The target is the REDY-like protein HapK from Actinomycetes.

Target sequence: MTVFAINTFRLRRGVDVQEFARFSADLDRPTCLAHDVVERFEVFLETGEPPRVVEVMGVRDWAEWESLRDTHPSFEPVLARFSELVDTESVSTHLTMTLDDVRKG

Starting binder sequence: MTRKEEEIRRIVRVLAARDSRPPKVNPEQAFEAVRRYADIEDLDEARRKLEEYAKEKGMSEKEAERFVRKSMFVIRVYKLALAD

Predicted structure:
């Protein structure tokens, strides 16, 4: 069953949005999307002030993804860089399923 | 809080934010264990220390496996961050 992880967070003080955008485009998204279990990974910036980053990741199987994310070495530099750029106290995650999947049971 | 502890806390917060509701790994225990053992150079020794920690805390076999796996991941991320 597909799970959508909806993440929001602020960047650390002094971090340039373009620096985070490069991290997202060059490292985070490619690393995650290299795995078939990750069906989509879109990243947005809120309009308005102060902005948050909004991430929407769709994974086909959450148990498979959770296990992979915590073990595969390619994610080590991703989390290291993420923790450097992001105000990690501000990170909020909602794990969701579509209402169509709720209907199917 | 030291620079080491701040870095470890930042990493643990991401894992806690990403965890289920209720959390499968206690973030304060992960922080405490990683703070104790992150400087161990031999990763097999670090893993054994985390296994001992989980046993001392009374975790089931399944809980201990998850705790050790996630805590080792934090240690590896922390060591990578220091190398830069």

Every structure and effect described here comes from a computed model of the complex, not from measurement.

The first step is V77H, in helix 4 of the binder. If this mutation were made, binding would probably be severely compromised. The valine rests against target E76, L79 and A80, whereas with histidine the binder cannot be placed on the target with any confidence. A larger, more polar ring presumably does not fit this snug site, and the starting design remains the parent sequence.

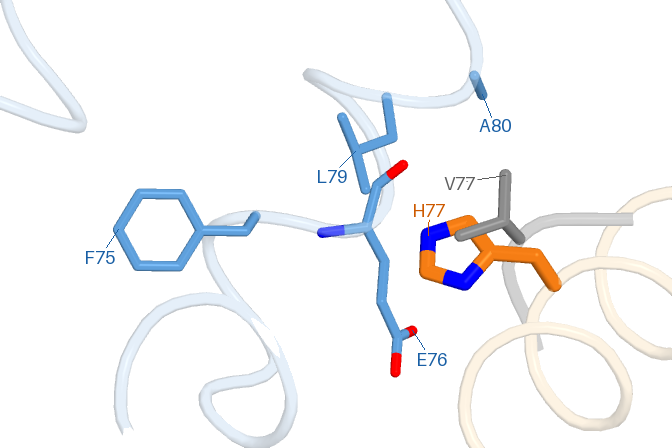
V77H beside target F75, E76, L79 and A80, with the old side chain in gray, the new one in orange and target residues in blue. Here and below, any dashes link polar atoms that lie close in one sampled model; the discussion ignores those that don't recur across predictions.

Under the A17Q variant, in helix 1, interaction with the target is expected to be disfavoured. The alanine lies against target V91 and makes a backbone hydrogen bond with target T93. Glutamine keeps the packing but loses that bond, and binder R21 also lets go of the T93 backbone. The longer side chain may hold the binder away from this target strand. Alanine stays.

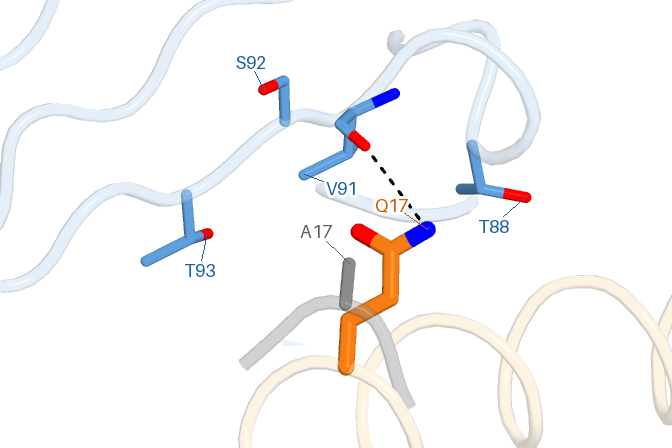
A17Q with target T88, V91, S92 and T93.

Carrying D84R, the binder is predicted to bind better than the parent sequence. The C-terminal aspartate has no steady partner, while arginine forms a salt bridge with target E84, so matching the charge of that acidic spot is the likely benefit. Elsewhere, binder S20 settles against target L95, and binder R21 trades its hydrogen bond to the target T93 backbone for contact with target W62. D84R is carried forward.

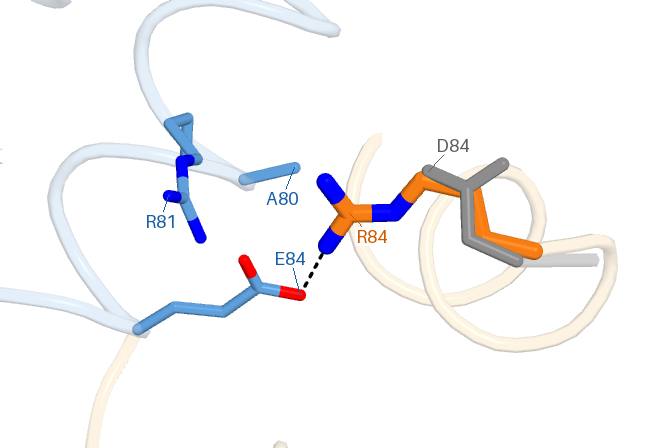
D84R with target A80, R81 and E84.

If K70F were made in helix 4, binding would probably be much weaker. The lysine forms salt bridges with target E66 and D70, and phenylalanine finds no lasting contact in their place. Binder R18 picks up a bridge to target D70, apparently without making good the loss. An aromatic ring has little to offer these carboxylates, and the lysine is kept.

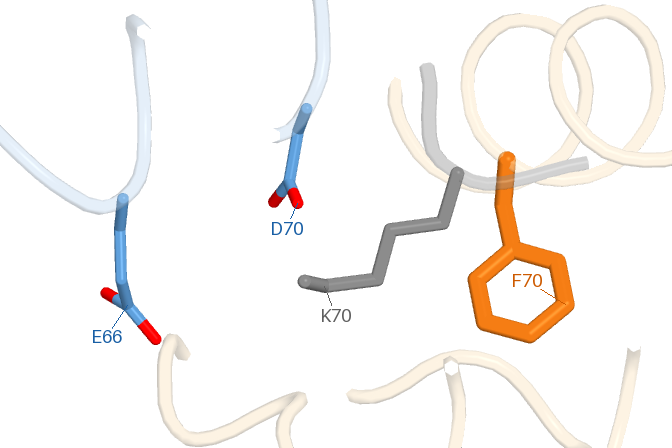
K70F with target E66 and D70.

With K70A at the same position, the modelled interaction is strongly disfavoured. Alanine also gives up the lysine's salt bridges, and the neighbouring ones go too, from binder R66 to target E66 and from binder R69 to target D70. Since small and large neutral residues both fare badly, the missing charge is a likelier cause than crowding. The mutation is dropped.

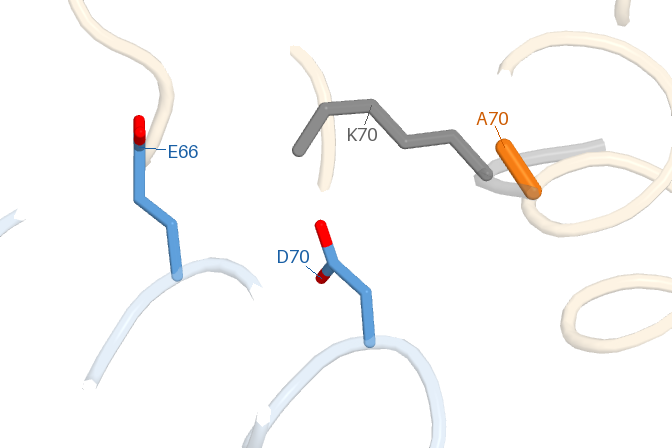
K70A with target E66 and D70.

Carrying K70R, the binder is computed to be greatly impaired relative to the parent sequence. Arginine still pairs with target D70 but no longer with E66, and binder R69 loses both its packing and its salt bridge with D70. Positive charge alone is evidently not enough. Lysine, which stays, may have the reach and compact tip to serve both acids while leaving room for its neighbour.

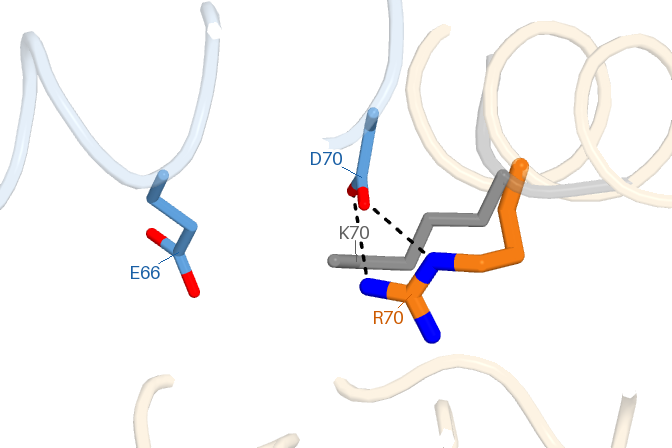
K70R with target E66 and D70.

If R10K were made in helix 1, binding would probably be about the same. The arginine leans on target R12, despite their like charges, and has a backbone hydrogen bond with target T88. Lysine loses these contacts and still puts a positive charge near R12. They seem to contribute little on balance, and the parent sequence keeps R10.

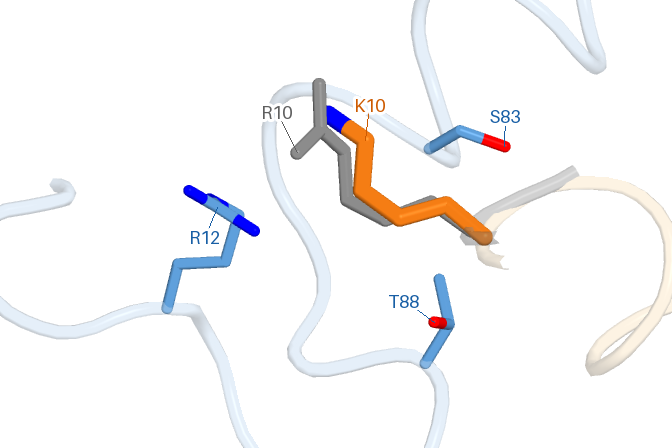
R10K with target R12, S83 and T88.

Under the A17I variant, interaction is predicted to be heavily disfavoured. Isoleucine touches target V91 but, like glutamine, forfeits the backbone hydrogen bond with target T93. The changes spread to helix 4, where binder R69 stops packing against target D70 and binder R76 loses its hydrogen bond to that residue's backbone. This suggests that the branched side chain shifts how the binder sits, and it is not retained.

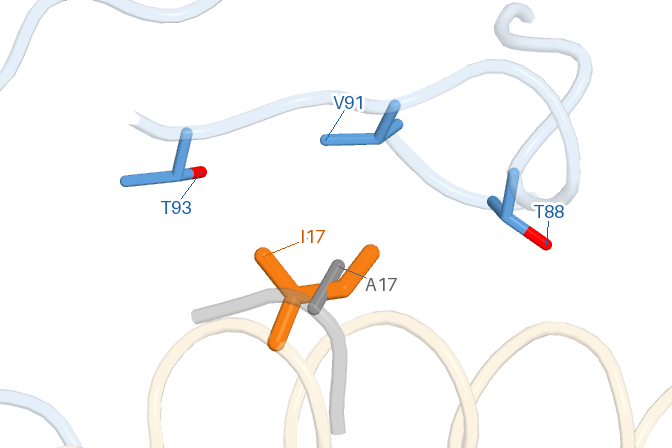
A17I with target T88, V91 and T93.

Carrying the loop mutation N26F, the binder is expected to bind far less well than the parent sequence. Neither residue makes steady contact with the target, so there is no direct explanation. Binder S20 and R21 do leave target L95 and W62, while binder R18 gains bonds to target R69 and D70. Perhaps the asparagine helps to shape the loop; in any case it is kept.

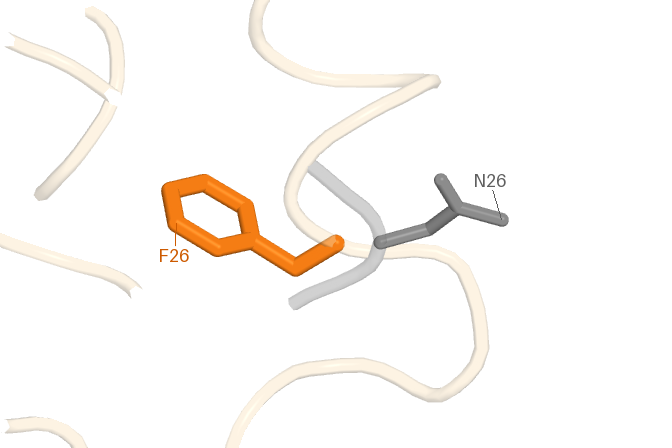
N26F, with no target residue close enough to be drawn.

If A17L were made, binding would probably be badly compromised. The local pattern repeats, with packing on target V91 preserved and the backbone hydrogen bond to target T93 gone. Binder R21 gains a contact with target A63, to no evident benefit. Leucine is not branched at its beta carbon, so that feature of isoleucine cannot be the whole difficulty here. Alanine again stays.

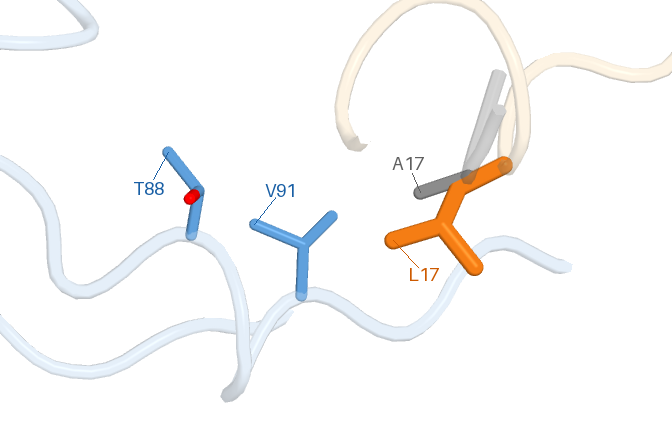
A17L with target T88 and V91.

The next step repeats V77H, now alongside D84R, and the predicted interaction is again strongly disfavoured. Valine fits against target E76, L79 and A80, while the histidine variant has no reliable docked position from which to read contacts. The added C-terminal salt bridge does not appear to make this site more tolerant, and the valine remains.

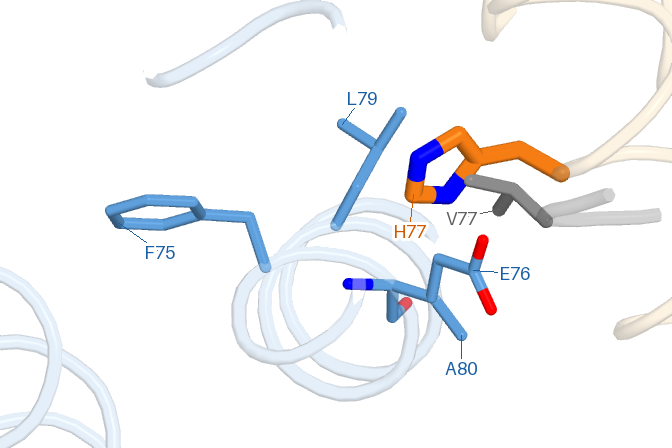
V77H with target F75, E76, L79 and A80.

Carrying D19H, in the loop after helix 1, the binder is modelled as binding much worse than the parent sequence. The aspartate sits near target E66, so removing its charge might seem helpful. However, the binder adopts a different pose, with histidine against target M57 and making a backbone hydrogen bond with target T93. Binder R18 leaves target R69 for target D28, E55 and F82. The cost probably reflects this rearrangement more than any single contact, and D19 is retained.

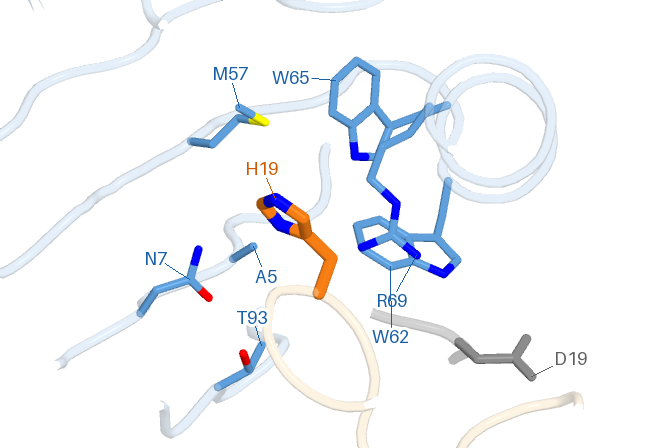
D19H, with the old binder laid onto the new pose, among target residues including M57, W62, R69 and T93.

If L80A were made in helix 4, binding would probably be essentially untouched. Leucine covers target E76 and P77, whereas alanine reaches only E76. Binder I11 also slips off target L79, and binder V77 off target E76. The leucine's bulk therefore looks dispensable, but trimming it brings no gain and the parent sequence is unchanged.

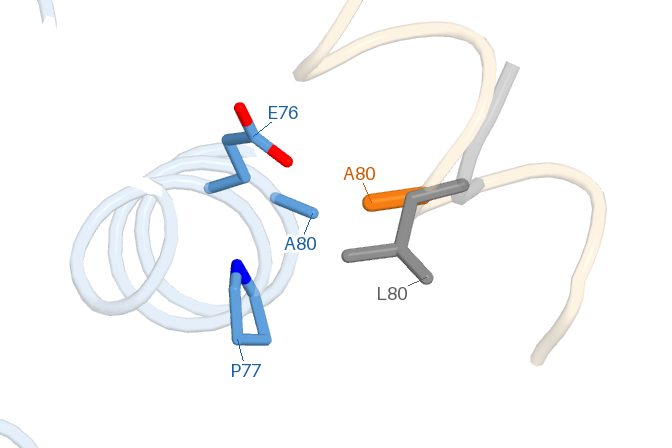
L80A with target E76, P77 and A80.

Under the R21Q variant, interaction with the target is expected to be favoured. This loop residue lies against target W62 both before and after the mutation, so the contacts do not explain the gain. A shorter, neutral side chain may simply be easier to settle beside the tryptophan. R21Q joins D84R in the parent sequence.

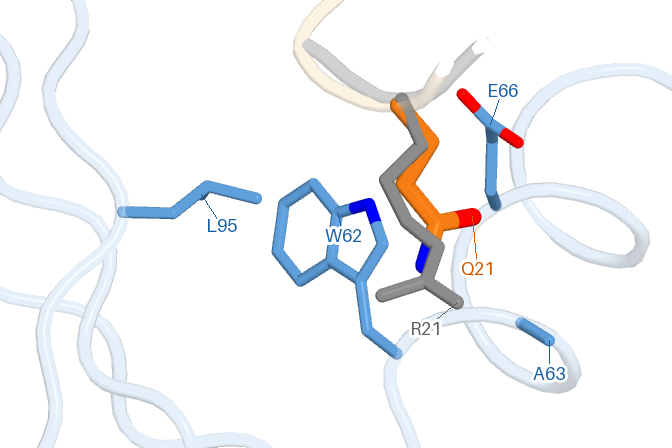
R21Q with target W62, A63, E66 and L95.

Carrying A17T, the binder is predicted to be impaired relative to this new parent sequence. Even threonine, a modest enlargement, loses the backbone hydrogen bond with target T93 while staying against target V91. Every replacement tried here is larger than alanine, which points to limited room, although the polar ones cost less than the hydrophobic ones and size alone does not rank them. The mutation is left behind.

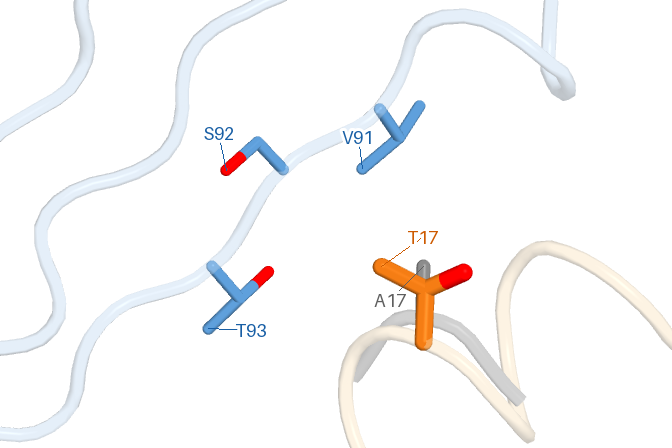
A17T with target V91, S92 and T93.

If R13N were made in helix 1, binding would probably be improved. Arginine stretches across target T88 and E89 and forms a salt bridge with the latter. Asparagine gives up E89, stays against T88 and adds a hydrogen bond to it. A short, well-placed amide may be worth more here than an ion pair at the end of a flexible side chain. R13N is carried forward.

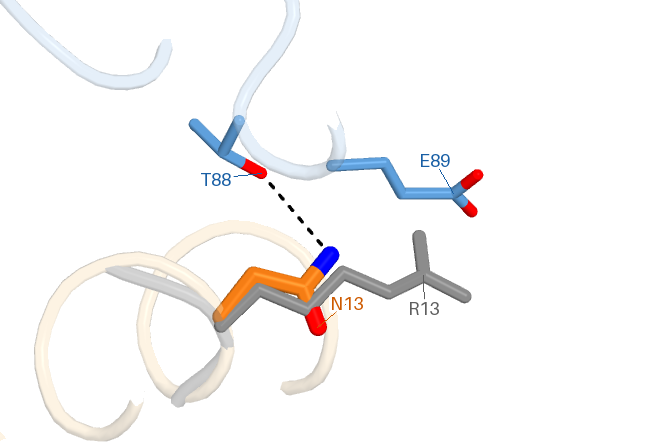
R13N with target T88 and E89.

With L15V, also in helix 1, the computed interaction is favoured. The leucine lies against target L79 in the starting design but has no steady contact in the current parent sequence, and valine only grazes L79. So faint a contact hardly explains the gain, which might instead come from how the smaller side chain lets the helix settle. L15V is kept.

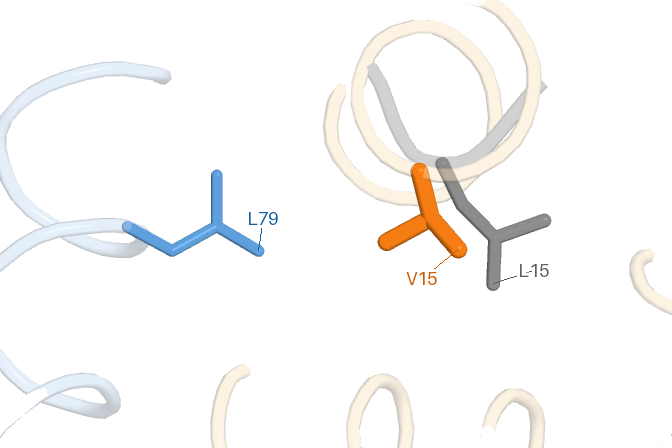
L15V with target L79.

The best design overall is R13N+L15V+R21Q+D84R, which has a confidently modelled interface and is predicted to bind far better than the starting design.

Final binder sequence: MTRKEEEIRRIVNVVAARDSQPPKVNPEQAFEAVRRYADIEDLDEARRKLEEYAKEKGMSEKEAERFVRKSMFVIRVYKLALAR

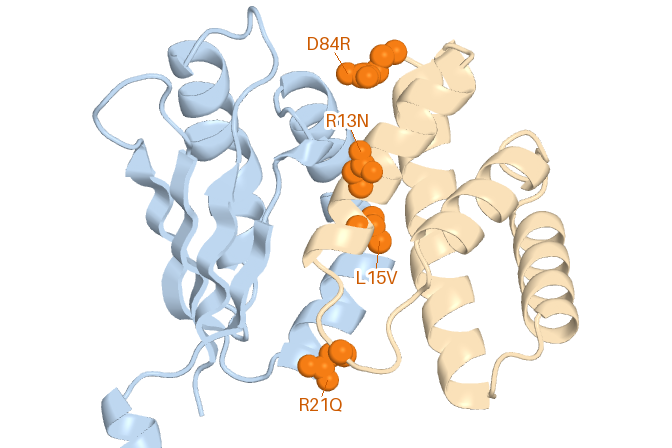
The whole final complex, with the target in pale blue, the binder in pale orange and the side chains of R13N+L15V+R21Q+D84R as orange spheres.

The predictions favour a binder that covers target L79 and its surroundings with closely fitting hydrophobic side chains, here I11 and V14 from helix 1 and F73 and V77 from helix 4. Of these, only position 77 is probed, and it strongly prefers valine to histidine. Beside this patch, the target's acids call for basic partners. Binder K70 bridges target E66 and D70, supported by binder R66 and R69, and even arginine cannot stand in for it. Binder R76 pairs with target E76, and an arginine at binder position 84 usefully reaches target E84.

Along binder helix 1 and the following loop, the models favour smaller side chains: asparagine at 13 to hydrogen bond with target T88, valine at 15, alanine at 17 against target V91, and glutamine at 21 against target W62. Binder position 10 tolerates lysine and position 80 tolerates alanine. The changes to avoid are enlarging A17, replacing K70, putting histidine at 77, and the loop mutations D19H and N26F, which show that a binder residue with no apparent favourable contact can still matter greatly to predicted binding.